Nanobody variants against a bacterial UPF0033 domain-containing protein

The starting design was a nanobody (VHH) modelled against the strands and N-terminal loop of a bacterial UPF0033 domain-containing protein.

Target sequence: MDRPAAPKTHEIDITGEVCPMTFVRTKLLIERAHSGDLVAVRLKGTEPLKNVPRSARALGHHVLSLERESGEGEFGVHRLVIQKA

Starting nanobody: QVQLVESGGGLVQAGGSLRLSCAASGFISSILQMNWFRRAPGKEREFVAAINIIVGSTFYTDSVQGRFTISRDHAKNTVSLQMNSLRPEDTAVYYCAATTLEGMSFKDYWGQGTRVTVSA

Computed backbone of the complex, before any changes:
Amino acid sequence: MDRPAAPKTHEIDITGEVCPMTFVRTKLLIERAHSGDLVAVRLKGTEPLKNVPRSARALGHHVLSLERESGEGEFGVHRLVIQKA
Amino acid sequence: QVQLVESGGGLVQAGGSLRLSCAASGFISSILQMNWFRRAPGKEREFVAAINIIVGSTFYTDSVQGRFTISRDHAKNTVSLQMNSLRPEDTAVYYCAATTLEGMSFKDYWGQGTRVTVSA
Repeated sequence: MDRPAAPKTHEIDITGEVCPMTFVRTKLLIERAHSGDLVAVRLKGTEPLKNVPRSARALGHHVLSLERESGEGEFGVHRLVIQKA
Repeated sequence: QVQLVESGGGLVQAGGSLRLSCAASGFISSILQMNWFRRAPGKEREFVAAINIIVGSTFYTDSVQGRFTISRDHAKNTVSLQMNSLRPEDTAVYYCAATTLEGMSFKDYWGQGTRVTVSA
């Protein structure tokens, strides 16, 4: 790495996944990121909406937002934003 | 739709200090991170500093670490860059940038820049 760069951004869509692959795929992406990078995760379902943010926080990362997409039900598609610690 | 206006640039002698400010307007609730970049004459734009608006964490390029401090106003729509121990190499146009998430795409919005000249 020849010089420090701005915090980078990463995106992943896990709406087609089921537990445990929902968090496993998210965790693998976060592991490739650097401290300060932002990760946006598109997810849905009662269990991922509870467990993915909780697991990210348990690993020490910052959950910045969890917003439901327009037109979605309570457990429909949301966008989760995490900052790697 | 975020608009950014930088201010505080000017001429200063080496070893001096300047404080830059960046005021954001428009859909500011979508802003996740505020950044400072700079472009020296004949060079590409380079990252200087960033602050996460939600949690307050800060990041700096190595060449300014310990000399520059990025901070936010309590109102959350203004960030500042305190530049101490300035060197001629810090001469550049300084740009404020805001990072938002729109849909599943991160977007950057840019100000017009403020000129900083550090004389020997």

All structures were predicted, and all changes in binding were computed from them rather than measured. Residues are numbered sequentially along each chain, not by an antibody scheme.

The binder's CDR3 lay across the target's strands around Ala40, CDR2 met target His62, Leu64 and Gln83, and CDR1 touched target Pro7 and Leu38. Framework residues, including Phe47, lay against the target's loop from Pro4 to Pro7. Each mutant was made from, and compared with, the best design so far, called the template.

1. F59R replaced a CDR2 phenylalanine that rested on target Pro7 and Gly36. The substitution was computed to be unfavorable. No reliable pose emerged, but in this background arginine apparently did not make up for the lost ring.

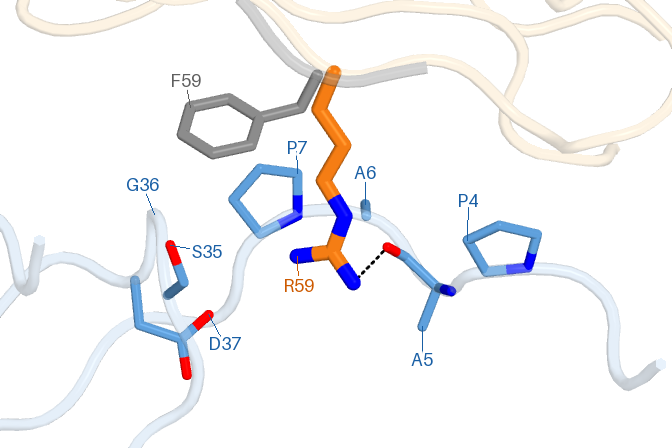
F59R near target Pro4 to Pro7 and Gly36, with the old side chain gray, the new one orange and target residues blue. These views use one predicted model apiece and draw its polar contacts as dashes; only those that persist from model to model count as bonds in the text.

2. Q33I and N52F changed CDR1 Gln33, which lay against target Pro7, and CDR2 Asn52, which lay against target Gln83. The pair was computed to be unfavorable, and its placement was uncertain. Both amides had become hydrophobic groups, and their effects could not be separated.

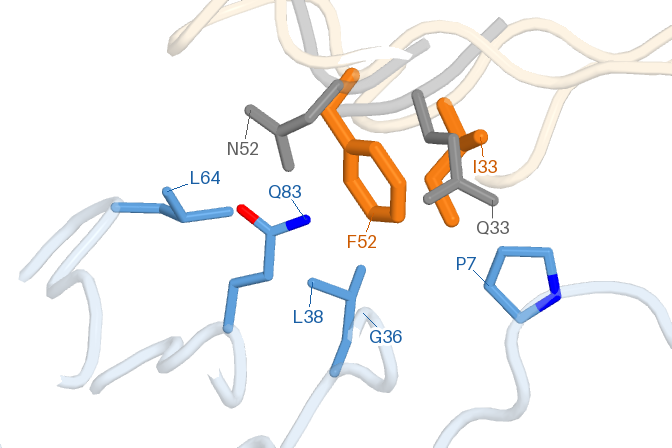
Q33I and N52F with target Pro7, Leu38 and Gln83.

3. S57T altered a CDR2 serine hydrogen-bonded to target Gln83, and S105V a CDR3 serine that grazed target Glu11. This mutant was computed to be unfavorable. Both new side chains branch near the backbone and may have fitted poorly, though there was no dependable pose to check.

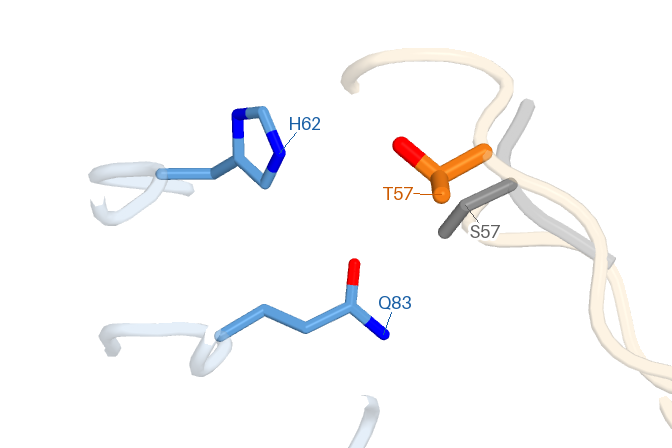
S57T beside target His62 and Gln83.

4. L32Y enlarged a CDR1 leucine touching target Leu38, while G103A added a methyl group where the CDR3 backbone hydrogen-bonded to target Arg79. Together they were computed to be unfavorable, leaving the contacts unresolved. Crowding by tyrosine or the loss of glycine's backbone freedom could have been responsible.

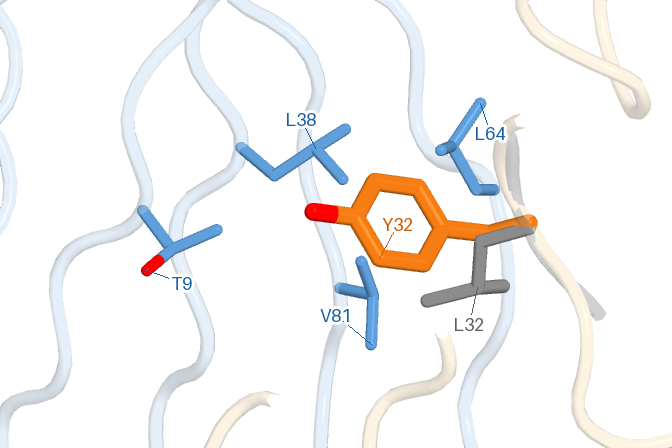
L32Y laid onto the template's pose, near target Leu38 and Val81.

5. Q33L and V55S changed the glutamine on target Pro7 and a CDR2 valine on target His62 and Leu64. The combination was computed to be unfavorable and could not be placed reliably. Serine may have given up nonpolar contact with Leu64, although either substitution could have carried the cost.

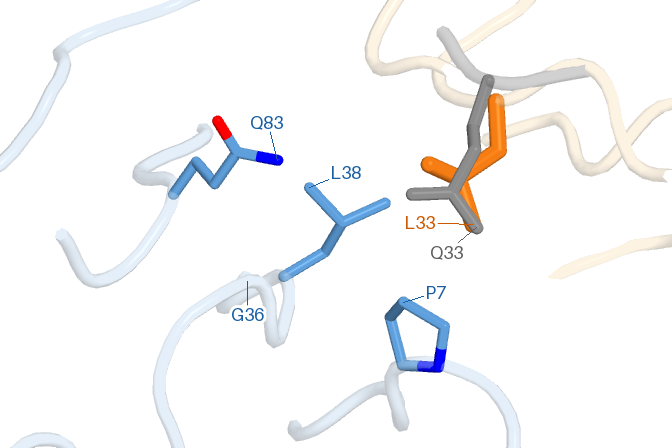
Q33L laid onto the template's pose, near target Pro7, Gly36 and Leu38.

6. N52I alone replaced the asparagine beside target Gln83. It was computed to be unfavorable, with no trustworthy pose. As in mutant 2, a hydrophobic side chain had taken this position, suggesting that a polar partner suited the target's amide better.

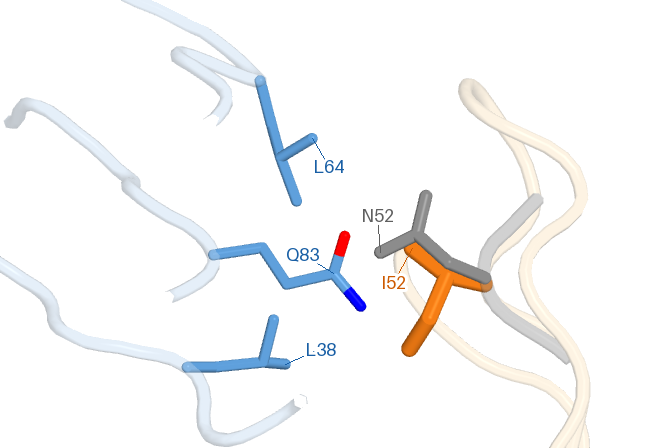
N52I with target Leu38, Leu64 and Gln83.

7. V55Y put an aromatic ring in place of the valine touching target His62 and Leu64. The change was computed to be unfavorable. Its contacts remained uncertain, but tyrosine was plausibly too large for this spot.

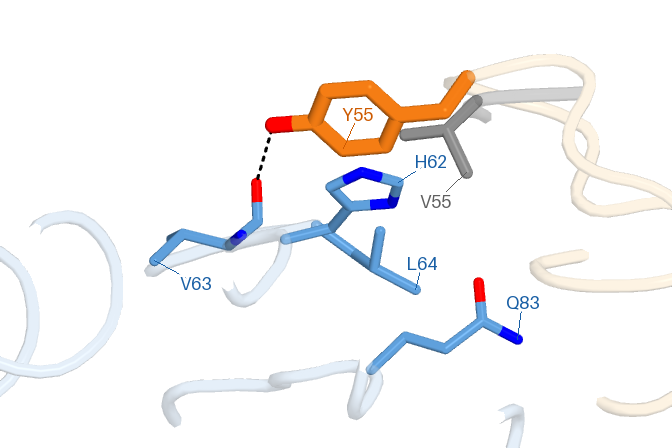
V55Y beside target His62 and Leu64.

8. S57I removed the hydroxyl bonded to target Gln83, and F59Y added one to the ring on target Pro7 and Gly36. The result was computed to be about neutral, and the template was kept. Binder Ile57 touched target His62, while binder Tyr59 met Gly36 and Gln83. Binder Gln33 and Asn52 now hydrogen-bonded to Gln83, binder Leu32 shifted from target Leu38 to Val81, and binder Gln33 and Ala50 left Pro7. These gains and losses seemed to cancel.

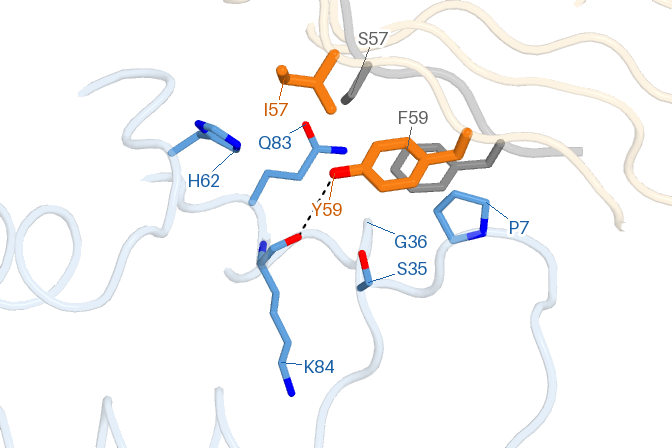
S57I and F59Y with target Pro7, Gly36, His62 and Gln83.

9. M104I replaced the CDR3 methionine stretched over target Ala40, Val41, Arg42 and Arg79. It was computed to be unfavorable and gave no convincing pose. Isoleucine is also hydrophobic, so its shorter, branched shape was the likelier problem.

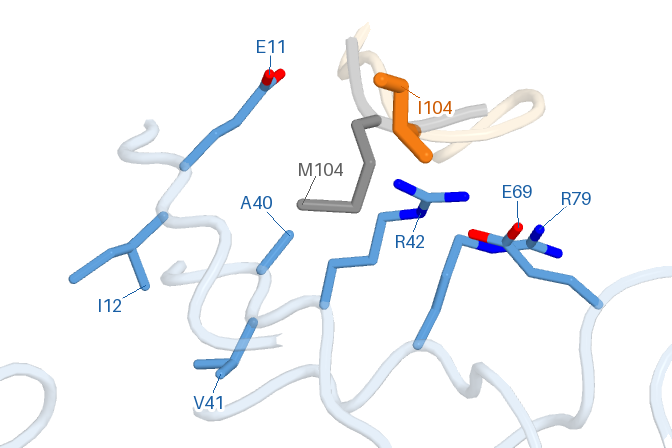
M104I near target Ala40, Val41, Arg42 and Arg79.

10. M104F exchanged the same methionine, on the same strand patch, for phenylalanine. This was computed to be strongly favorable, and the mutant became the template. Phe104 kept methionine's partners and also reached target Ile12. Binder Phe106 gained a backbone hydrogen bond to target Glu11, although binder Leu101 lost contact with target Ala40. The broad ring probably covered the strand surface more fully.

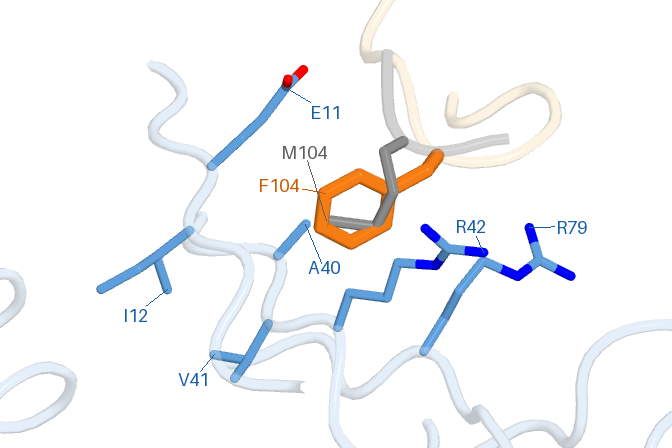
M104F with target Ile12, Ala40, Val41, Arg42 and Arg79.

11. L32H changed the leucine on target Leu38, and F104V shortened the side chain spanning target Ile12 and the Ala40 patch. The pair was computed to be strongly unfavorable, with no reliable placement. Valine probably lacked reach, but the more polar histidine may also have contributed.

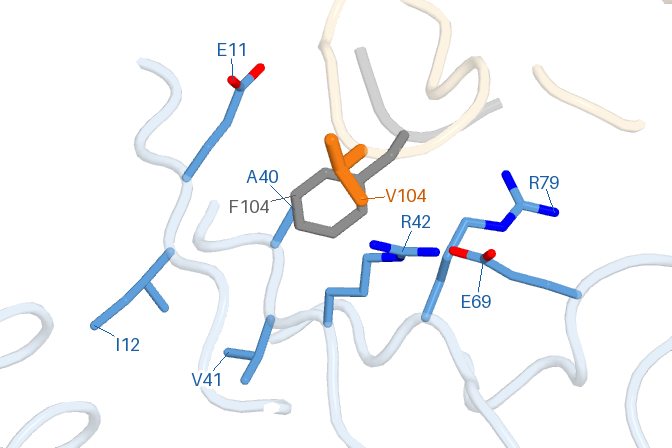
F104V near target Ile12, Ala40, Arg42 and Arg79.

12. F59S removed the ring on target Pro7 and Gly36, while T99Q lengthened a CDR3 threonine that only brushed target Thr9 and Leu38. This mutant was computed to be strongly unfavorable, and its interface was unresolved. Lost packing at binder position 59 and crowding at 99 were both possible.

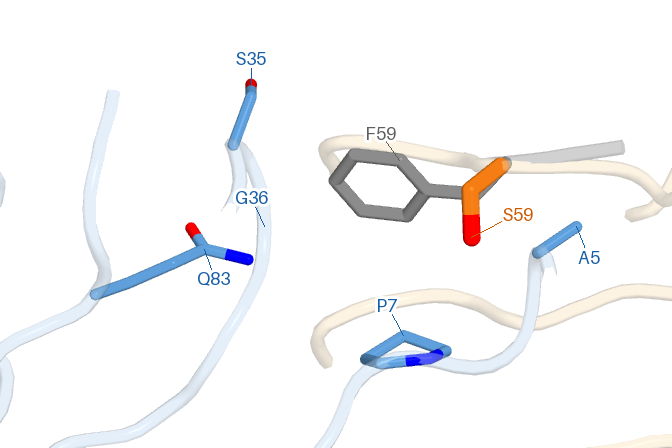
F59S with target Pro7, Gly36 and Gln83.

13. T99A trimmed that threonine at the fringe of target Thr9 and Leu38. The substitution was computed to be strongly unfavorable and yielded no dependable pose. Such slight contacts did not explain the loss; Thr99 may instead have supported the shape of CDR3.

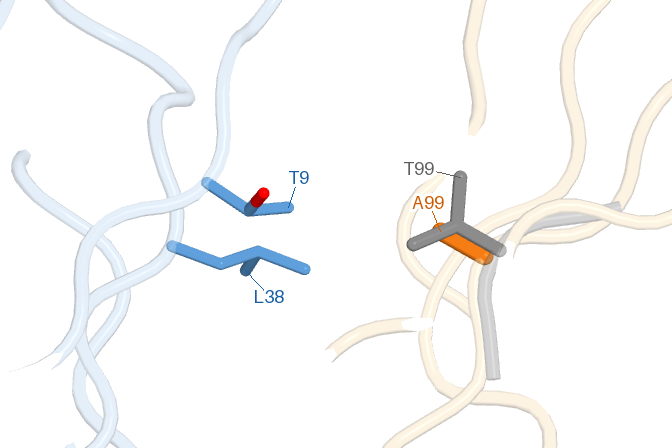
T99A beside target Thr9 and Leu38.

14. F104A reduced the ring covering target Ile12, Ala40 to Arg42 and Arg79 to a methyl group. The effect was computed to be strongly unfavorable. The pose was uncertain, but alanine presumably left most of the patch bare.

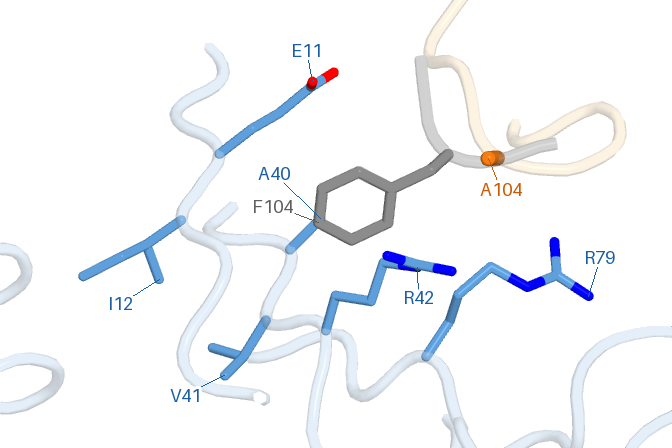
F104A with target Ile12, Ala40, Arg42 and Arg79.

15. F104P put proline in place of the same ring over the target's strands. It was computed to be strongly unfavorable, without a credible pose. Proline offers little reach and restricts the backbone, which might also have disturbed the bond from neighboring binder Gly103 to target Arg79.

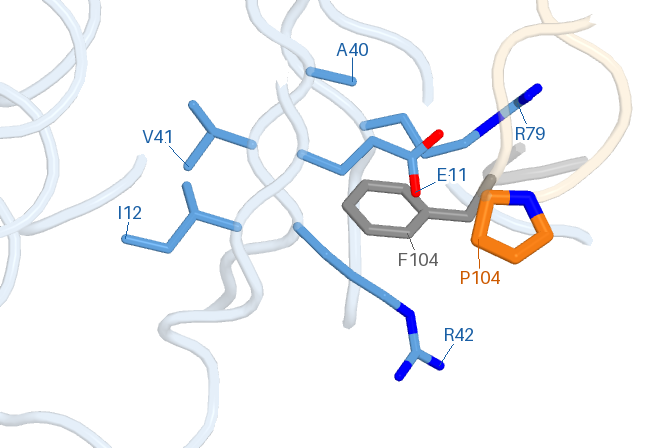
F104P near target Ile12, Ala40, Arg42 and Arg79.

16. F106M replaced a CDR3 phenylalanine that contacted target Thr9, Glu11, Leu38 and Ala40 and made a backbone hydrogen bond to Glu11. The change was computed to be strongly unfavorable. New contacts could not be assigned, but a flexible chain probably filled this site less well than a flat ring.

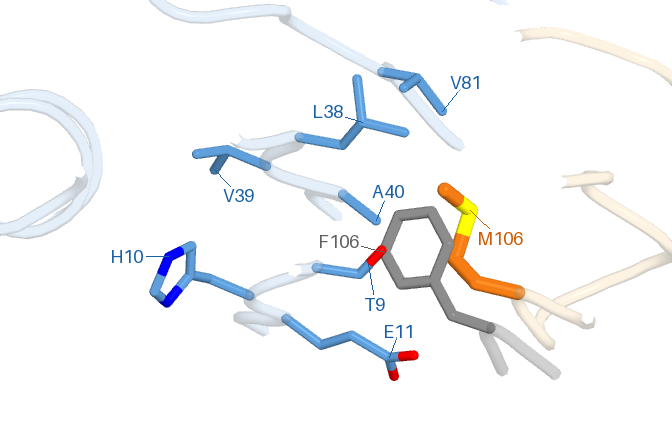
F106M among target Thr9, Glu11, Leu38 and Ala40.

17. Q33R gave a longer, charged side chain to the CDR1 position resting on target Pro7. It was computed to be favorable and was carried forward alongside Phe104. Arg33 hydrogen-bonded to the backbone of target Pro7 and Gly36 and lay against Pro7 and Leu38. Binder Asn52 gained a hydrogen bond to target Gln83, and binder Leu101 regained target Ala40. Arginine likely suited the site because it can donate hydrogen bonds to backbone carbonyls at a distance, unlike the isoleucine and leucine tried earlier in pairs.

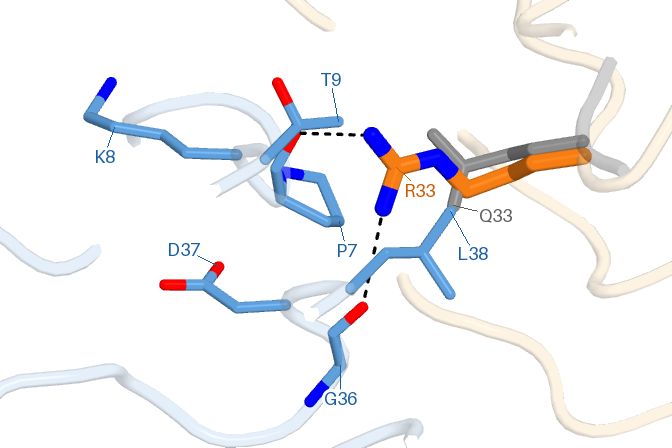
Q33R with target Pro7, Gly36 and Leu38.

18. F59R replaced the ring now touching target Pro7, Gly36 and Gln83, and F104M replaced the one now spanning target Glu11 to Asp13, Ala40 to Arg42 and Arg79. The pair was computed to be favorable, giving a new template. Binder Arg59 hydrogen-bonded to the backbone of target Pro4 and Ala5 and lay against Pro7 and Arg3, despite the latter's like charge. Met104 covered only Ala40 to Arg42 and Arg79. The hydrogen bonds from binder Arg33 to target Gly36 and from binder Phe106 to target Glu11 were lost. The new hold on the loop may have outweighed these losses, although neither substitution was tested alone on this template.

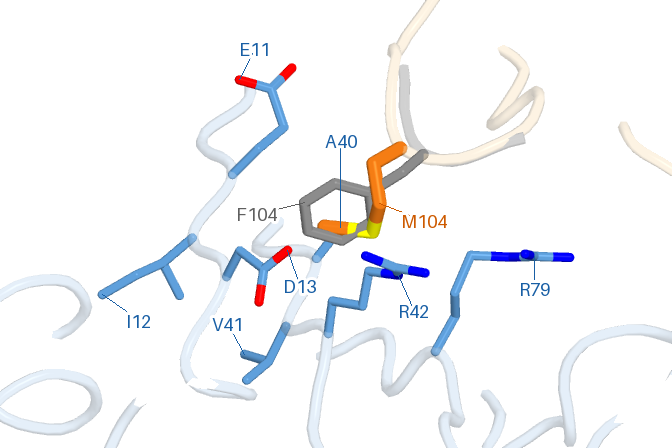
F104M with target Glu11 to Asp13, Ala40 to Arg42 and Arg79.

Mutant 18 was the best design overall, with predicted binding far better than that of the start.

Final nanobody: QVQLVESGGGLVQAGGSLRLSCAASGFISSILRMNWFRRAPGKEREFVAAINIIVGSTRYTDSVQGRFTISRDHAKNTVSLQMNSLRPEDTAVYYCAATTLEGMSFKDYWGQGTRVTVSA

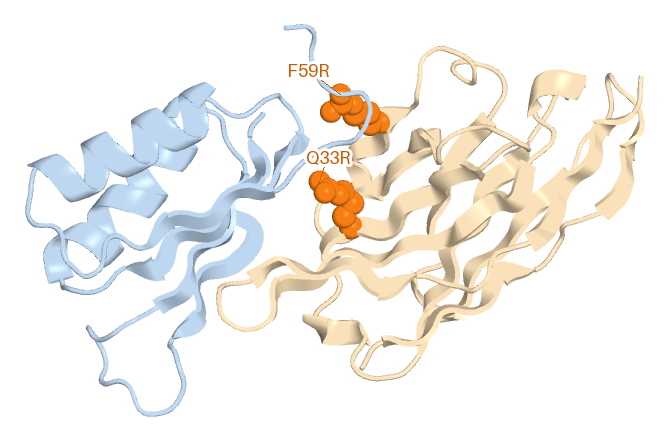
The final complex, with the target pale blue, the binder pale orange and side chains differing from the start as orange spheres.

With methionine restored at position 104, the net substitutions were Q33R and F59R. The final design thus differed from the unfavorable mutant 1 only by Arg33, which suggested that the value of Arg59 depended on its surroundings.

On this target's strands, the predictions favored large hydrophobic CDR3 side chains: phenylalanine at binder position 106, and phenylalanine or methionine at 104, with phenylalanine well ahead in the only direct comparison. At the target's N-terminal loop, they favored arginine at binder position 33, joined by arginine at 59, both bonding to backbone. The best design also kept polar Asn52 and Ser57 facing target Gln83, aliphatic Leu32, Ile54 and Val55 against the strands, framework Phe47 on the loop, and Thr99 and Gly103 in CDR3. In the binder, the predictions argued against short or beta-branched residues and proline at 104, methionine at 106, alanine at 99, isoleucine at 52, tyrosine at 55, and arginine at 59 introduced on its own.